Design review of a minibinder against a Peptoniphilus DUF4825 domain-containing protein

Target sequence: MKKIFLVLGMTLLLVACSTKTPEYQLNKTKYVGDNSKVIAIVDGLKYPNGLAYDNIEIQSEKEPYGLSVNLSGEGEANLFDQAVVTFAMIDNLGELKYFNSNKEIGLYTREAVDLILNTNGTSLEELNKDGKKLQEYIDKANLAESK

Starting binder sequence: VKELKKELDKAIKIAENMIKNFNVLTDEERKKKEKQLRKIERKFRRKLKKIKDDDEEAQEKFRKELEKDILKLAKQVKKIFLEKRN

Predicted structure:
Amino acid sequence: MKKIFLVLGMTLLLVACSTKTPEYQLNKTKYVGDNSKVIAIVDGLKYPNGLAYDNIEIQSEKEPYGLSVNLSGEGEANLFDQAVVTFAMIDNLGELKYFNSNKEIGLYTREAVDLILNTNGTSLEELNKDGKKLQEYIDKANLAESK
Amino acid sequence: VKELKKELDKAIKIAENMIKNFNVLTDEERKKKEKQLRKIERKFRRKLKKIKDDDEEAQEKFRKELEKDILKLAKQVKKIFLEKRN
């Protein structure tokens, strides 16, 4: 195993590194109006503090296009990581609101989220275009439910 | 210079939204960051008045300095934000 000339990186590691794009990322869409994909995106995320997806409302009458996500459960939470993934997977989404019990518990804009990502040298565009980097973000932030 | 004004206005608006949104800053924290942002805004609005349209070097220096100051503010907000992460 410690003998590198055995071409260790040729088969087993390459297979592990070439794991296909997770099924969740197949839901990526250009349009917030794509109801089924948008629901799959927000319902497929893990929410903290016992919060869970309930339903959505889409605002696509005028820019910036918006999405309201109604969560079941109680309380407030920091939903930044969920917002990052949602923006990265919905190309034309500009504004994202989270509600619980008819109260707004979070308001995120694409540009403000992107500005914070830029402090670490990354961006929403980079996450959108590079599914490996997006998956690393999802995994590091523990955002995906197991099947 | 006309494009620089648009870039400044946009950068200030984005930073304002960052400070006001995400519901993680206390009123005291928000007031402190808004004060810092207004200081940045005043600094760059004064600099903008002195930049000539044909001075590409001054325009690029302005962009780099503005980006640096805005990112520094964003790093401070991010630090507060991560301390409150679930």

All structures and binding effects described here were computed, and none was measured.

The first round combined I14V and N21Y in the binder's first helix with K78S in its third. I14 had rested against the target's E111 and L115, and N21 against its L107. K78 had lain on the target's I116 and hydrogen-bonded to T119 and N120. The model predicted a stronger interface, and this became the working design. V14 added a contact with the target's A112, Y21 made a backbone-to-backbone hydrogen bond with L107, and S78 kept I116 and N120. The binder's N17 also began hydrogen-bonding to the target's T109. Smaller side chains at 14 and 78 may have let the helices sit closer, but no single substitution could be credited.

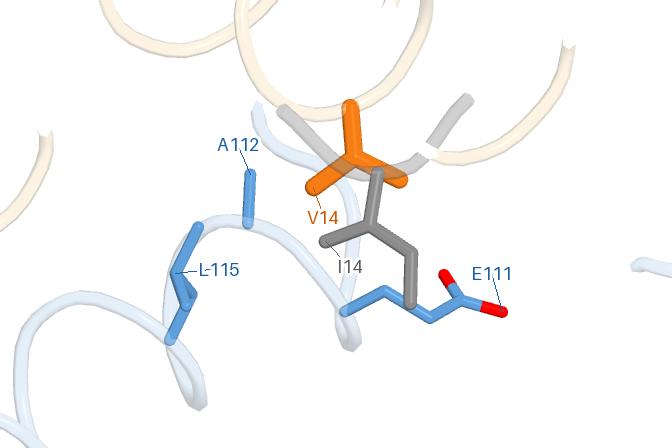
I14V beside the target's E111, A112 and L115, with the old side chain gray, the new one orange and target residues blue. Here and below, any dashes link polar atoms that lie close in one sampled model; the discussion ignores those that don't recur across predictions.

Round two tried R85E in the binder's tail, where the arginine formed a salt bridge with the target's D81. With this substitution, predicted binding weakened sharply, and it was dropped. The model could not place the binder reliably. Reversing the charge probably turned attraction to the aspartate into repulsion.

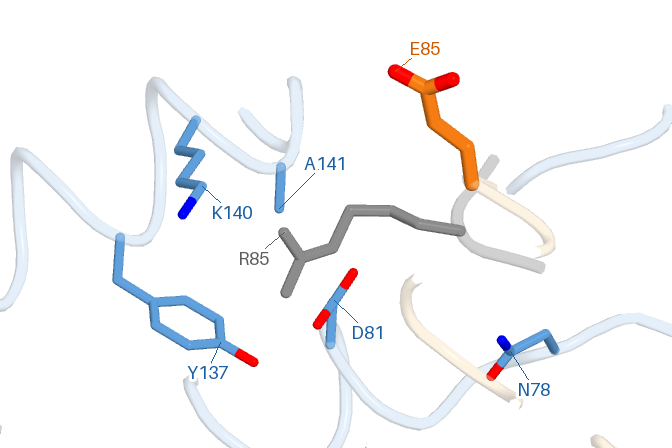
R85E laid onto the earlier design's pose, with the target's N78, D81, Y137, K140 and A141.

Round three concerned F22W, at the end of the binder's first helix. F22 sat among the target's F80, Y108, A112 and V113, with a backbone hydrogen bond to Y108. Computed binding worsened, so F22 stayed. Tryptophan kept those neighbours, reached I116 and hydrogen-bonded to the backbone of L107 instead. However, the binder's I70 and F81 lost their contacts with the target's L115 and F80, and its N23 lost a bond to E76. The larger ring seemed to fit this hydrophobic pocket only by displacing other parts of the binder.

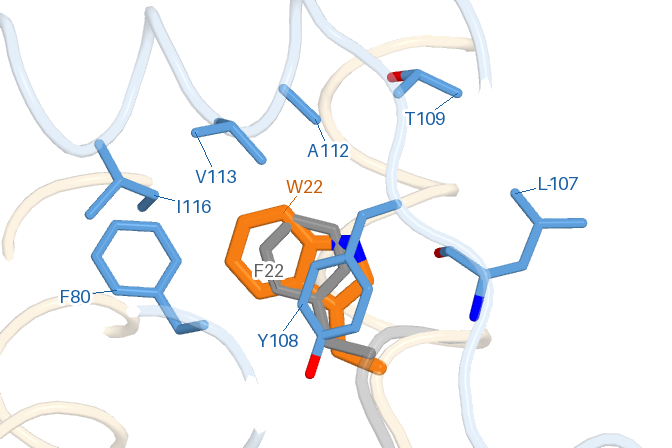
F22W among the target's F80, L107, Y108, T109, A112, V113 and I116.

Round four made K75Y, S78A and L82Q in the binder's third helix. K75 lay against the target's T119, S78 touched I116 and bonded to N120, and L82 only grazed N120. The model indicated a much weaker interface, and the set was discarded. Y75 and Q82 kept their predecessors' contacts, while A78 stayed on I116 but had no hydroxyl to offer N120. That missing bond was a plausible cause, though the three effects could not be separated.

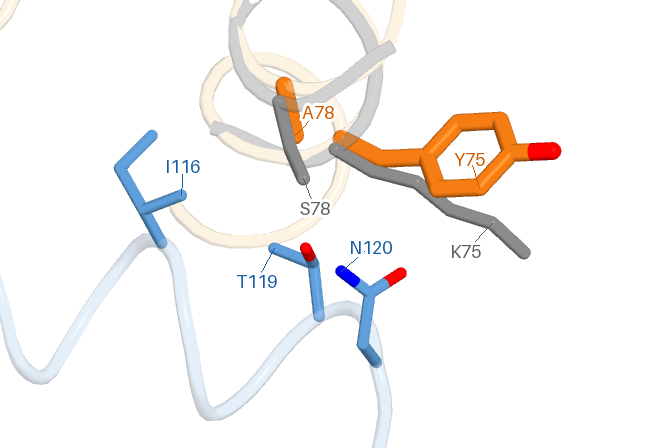
S78A and K75Y with the target's I116, T119 and N120.

Round five introduced V77W in the same helix, where the binder's valine just brushed the target's I116. With tryptophan there, predicted binding fell steeply, and valine was retained. No dependable pose emerged. A light contact evidently need not mean spare room, and the indole may have crowded either the target or the binder's own core.

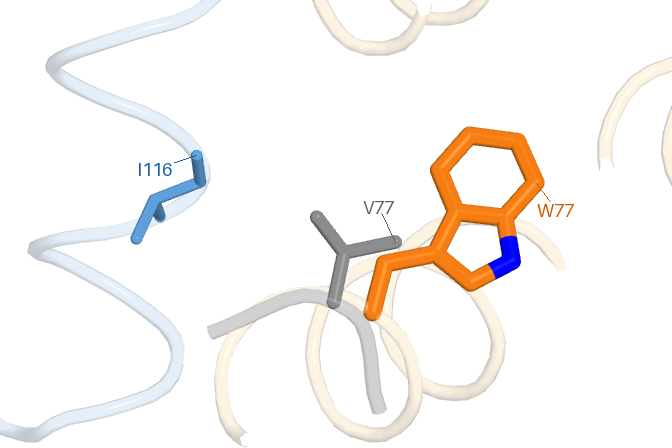
V77W next to the target's I116.

Round six tested F22L, replacing the binder's ring among the target's F80, Y108, A112 and V113. The computed result was far worse, and F22 again stayed. Leucine touched only Y108 and I116, and the binder's N17 lost its hold on the target's T109. Together with the tryptophan result, this suggested a pocket matched to phenylalanine in size and shape, which hydrophobicity alone could not satisfy.

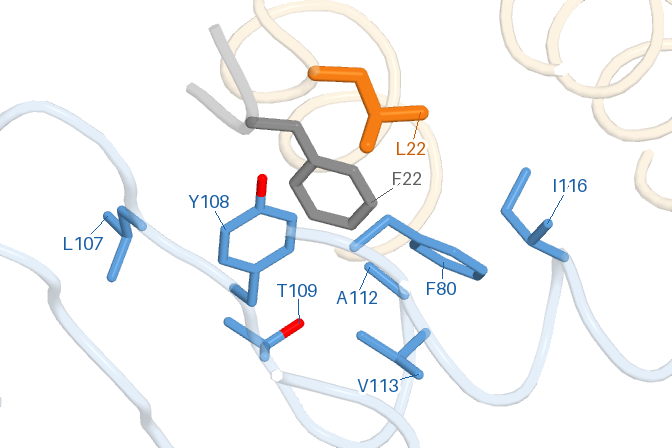
F22L among the target's F80, L107, Y108, T109, A112, V113 and I116.

Round seven made L71M in the binder's third helix, where leucine had only glancing contact with the target's L115 and T119. The model predicted a stronger interface, and M71 joined the working design. Methionine settled against the target's N118 and T119. Its longer, unbranched side chain could probably follow a surface that leucine struggled to reach.

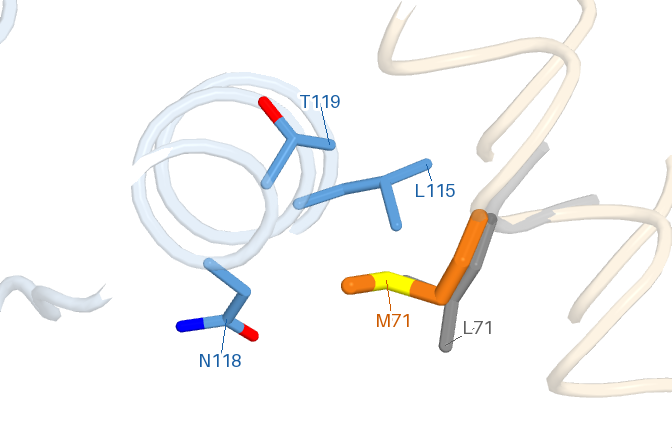
L71M with the target's L115, N118 and T119.

Round eight placed K84P at the end of the binder's third helix, where K84 made a backbone hydrogen bond to the target's N78. With proline, predicted binding weakened greatly, and the substitution was set aside. P84 had no persistent target contact. The binder's L82 gained the target's F80, but its Y21, F22 and N23 lost their hydrogen bonds to L107, Y108 and E76. Proline lacks an amide hydrogen and constrains the backbone, so it may have distorted the helix end and shifted the whole binder.

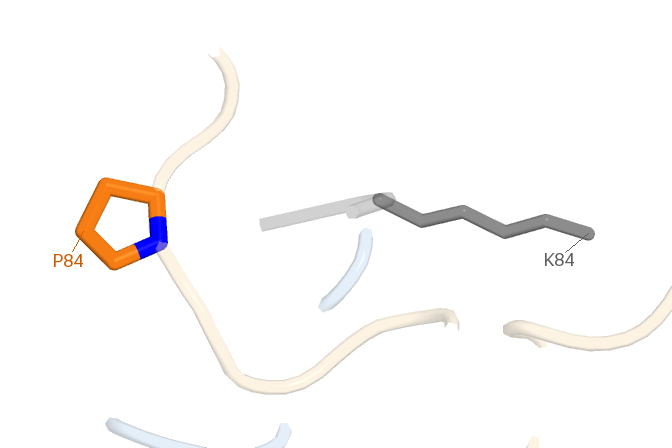
K84P, with the old binder laid onto the new pose and no target residue close enough to draw.

Round nine grouped the binder substitutions Y21H, K84E and R85H. Y21 lay on the target's L107 and bonded to its backbone, K84 bonded to N78, and R85 paired with D81. Computed binding worsened greatly, and none was kept. H21 preserved both L107 interactions, but E84 had no lasting contact and H85 only skimmed the target's N78 and D81. The binder's N86 lost the target's P48 and N78, although its K10 gained a salt bridge with E111. The loosened tail was the likeliest explanation, since histidine is shorter than arginine and mostly uncharged, but this round did not isolate it.

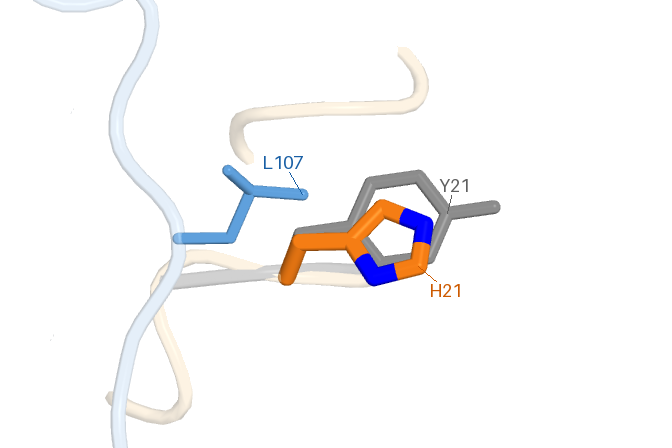
Y21H against the target's L107.

Round ten tried I70W in the binder's third helix, where isoleucine rested on the target's L115. The model predicted a far weaker interface, so I70 remained. Tryptophan still touched L115, and the binder's S78 and R85 gained hydrogen bonds to the target's T119 and Y137, while its F81 came off F80. The bulky ring may have repositioned the helix, trading hydrophobic packing for less useful polar contacts.

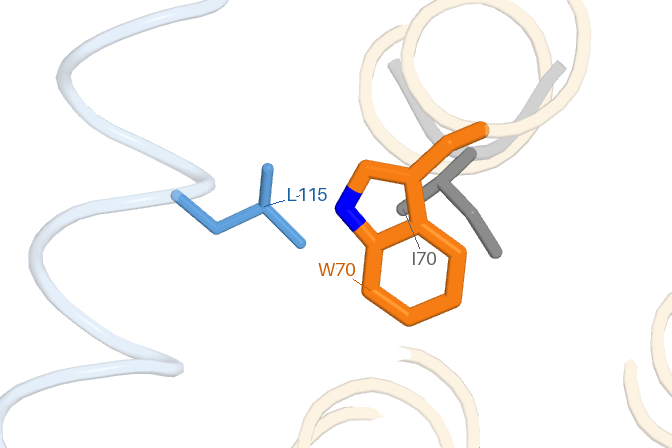
I70W beside the target's L115.

Round eleven put I70F at that same contact with the target's L115. With phenylalanine, predicted binding weakened, though less severely, and isoleucine was kept. F70 made no consistent contact with the target. Both aromatic results pointed to a position suited to a compact aliphatic side chain.

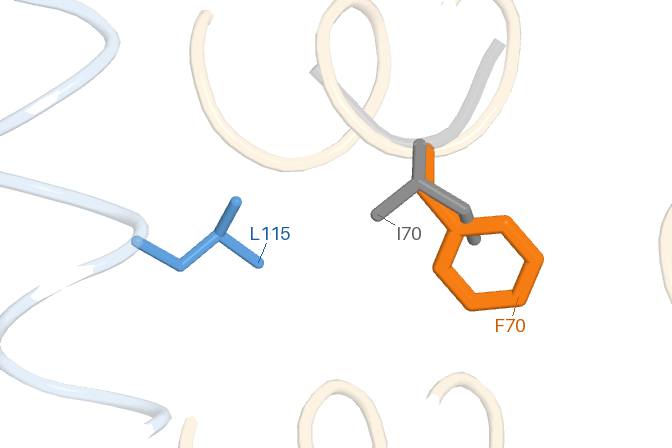
I70F beside the target's L115.

Round twelve combined V14I, S78L and R85K in the binder. V14 touched the target's E111, A112 and L115, S78 touched I116 and bonded to N120, and R85 paired with D81. The computed outcome was far worse, and the working design was unchanged. The pose was too uncertain for contacts to be read. Added bulk at 14 and 78, the missing hydroxyl or lysine's shorter reach could each have contributed.

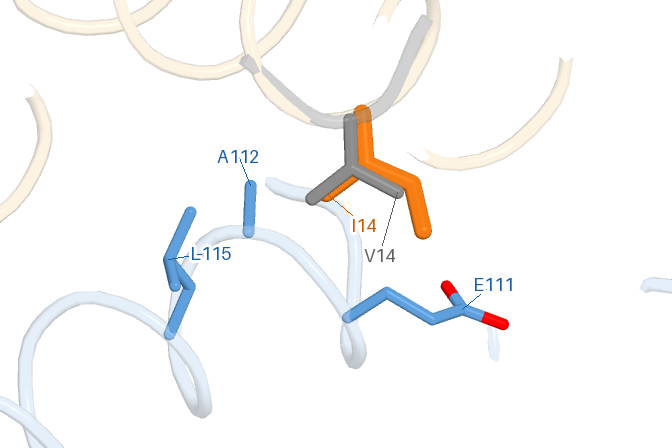
V14I laid onto the earlier design's pose, with the target's E111, A112 and L115.

Round thirteen made M18A in the binder's first helix, where methionine lay across the target's L115 and I116. The model predicted a stronger interface, and A18 was carried forward. Alanine touched only I116, but the binder's S78 gained a hydrogen bond to the target's T119, and its R85 came to rest on A141. Removing a long side chain from the middle of the interface probably let the surrounding residues seat better.

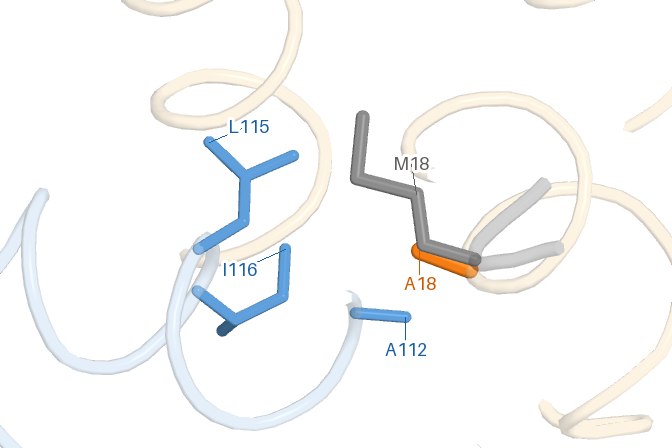
M18A with the target's A112, L115 and I116.

Round fourteen introduced K33L in the binder's second helix, at a lysine with no regular target contact. With leucine, predicted binding dropped sharply, and K33 was retained. L33 did not engage the target either, yet the binder's N17 lost a bond to the target's L107 backbone, A18 left I116 and R85 left A141. No direct contact explained this, although an effect on the binder's own fold was possible.

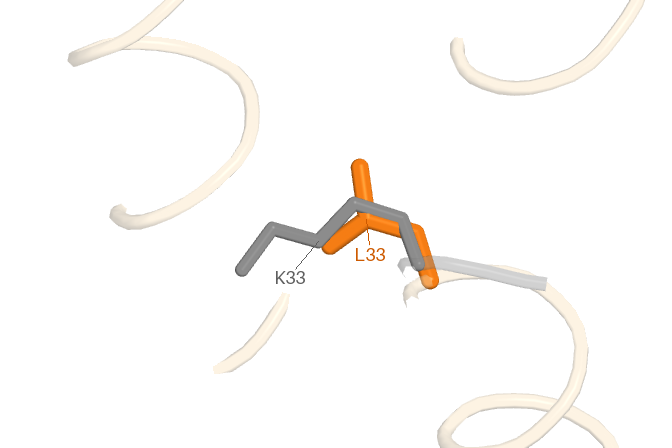
K33L, with no target residue close enough to draw.

Round fifteen examined S78V alone, replacing the binder serine that now hydrogen-bonded to the target's T119 and N120. Computed binding worsened greatly, and serine stayed. The model found no trustworthy pose. Valine removes the hydroxyl and adds branched bulk, so the result suggested a need for hydrogen bonding here, consistent with the earlier sets containing alanine and leucine.

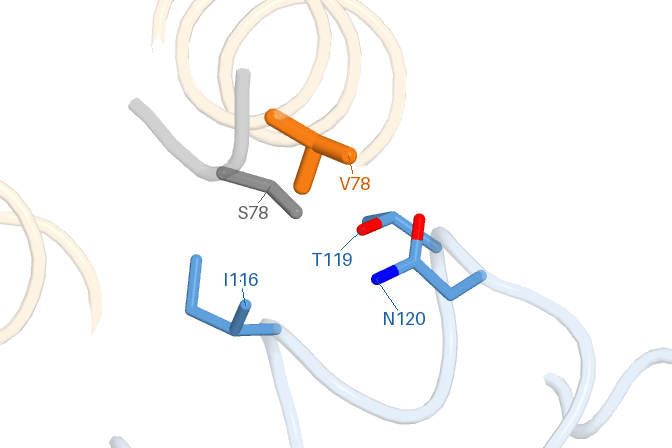
S78V with the target's I116, T119 and N120.

Round sixteen tried K5E near the start of the binder's first helix, where lysine made no sustained target contact. The model left the predicted interface about as strong as before, and the substitution was not adopted. E5 also stayed clear of the target, which probably explained why the charge reversal was tolerated. The binder's N23 gave up its bond to the target's E76 and packed against I105.

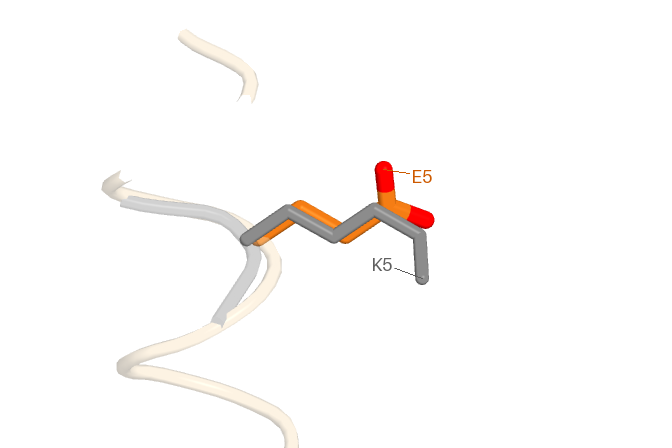
K5E, with no target residue close enough to draw.

Round seventeen combined F22V, V24L and K75Y in the binder. F22 filled the pocket formed by the target's F80, Y108, A112 and V113, V24 touched N78, and K75 touched T119. With these substitutions, predicted binding weakened greatly, and all were dropped. L24 and Y75 kept the same partners, but V22 reached only Y108. The binder's V14 lost the target's A112, and its N17 lost bonds to the L107 and T109 backbone. An underfilled pocket would match the F22L result, though K75Y had now appeared in two poorly scoring sets and could not be cleared.

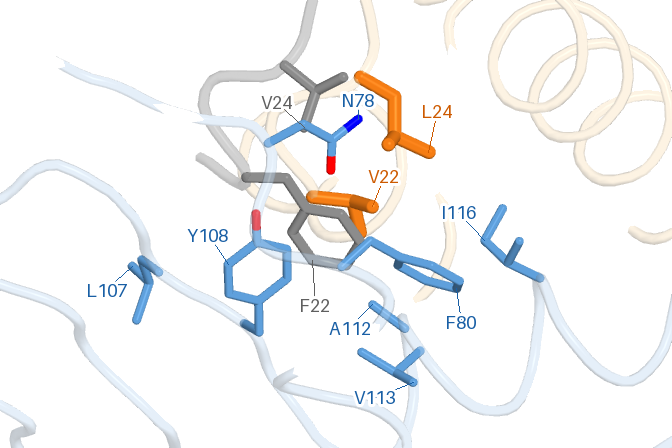
F22V and V24L with the target's N78, F80, L107, Y108, A112, V113 and I116.

The best design overall came from round thirteen and carried I14V, M18A, N21Y, L71M and K78S. It was predicted to bind far better than the starting design, with a confidently modelled interface.

Final binder sequence: VKELKKELDKAIKVAENAIKYFNVLTDEERKKKEKQLRKIERKFRRKLKKIKDDDEEAQEKFRKELEKDIMKLAKQVSKIFLEKRN

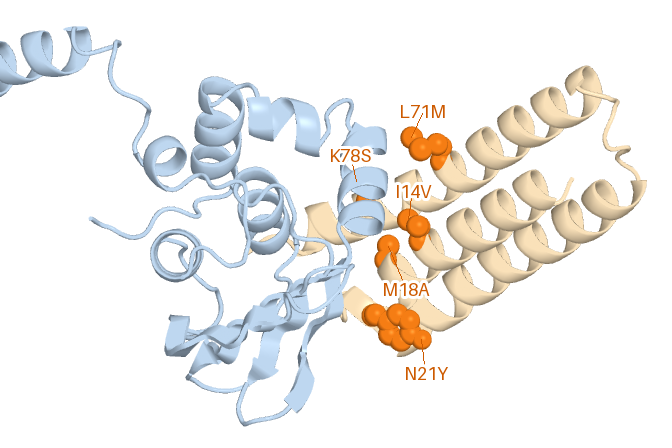
The whole final complex, with the target pale blue, the binder pale orange and side chains that differ from the start as orange spheres.

For this target, the predictions favored phenylalanine at binder position 22, filling the pocket of the target's F80, Y108, A112 and V113. Beside it, the binder's N17, Y21 and N23 hydrogen-bonded along the target's strand from I105 to T109. Against the target helix running from E111 to N120, they favored compact binder side chains: alanine at 18, isoleucine at 70, valine at 77 and, with less direct evidence, valine at 14. Flexible methionine at 71 suited the target's N118 and T119, and a small hydrogen-bonding serine at 78 suited T119 and N120. At the binder's far end, the favored arrangement kept F81 on the target's F80, the backbone bond from K84 to the target's N78, and arginine at 85 opposite the target's D81.

The predictions argued against resizing binder residue 22, aromatics at 70, tryptophan at 77, nonpolar side chains at 78, proline at 84 and a negative charge at 85. They also advised caution away from the interface, where the binder tolerated K5E but not K33L.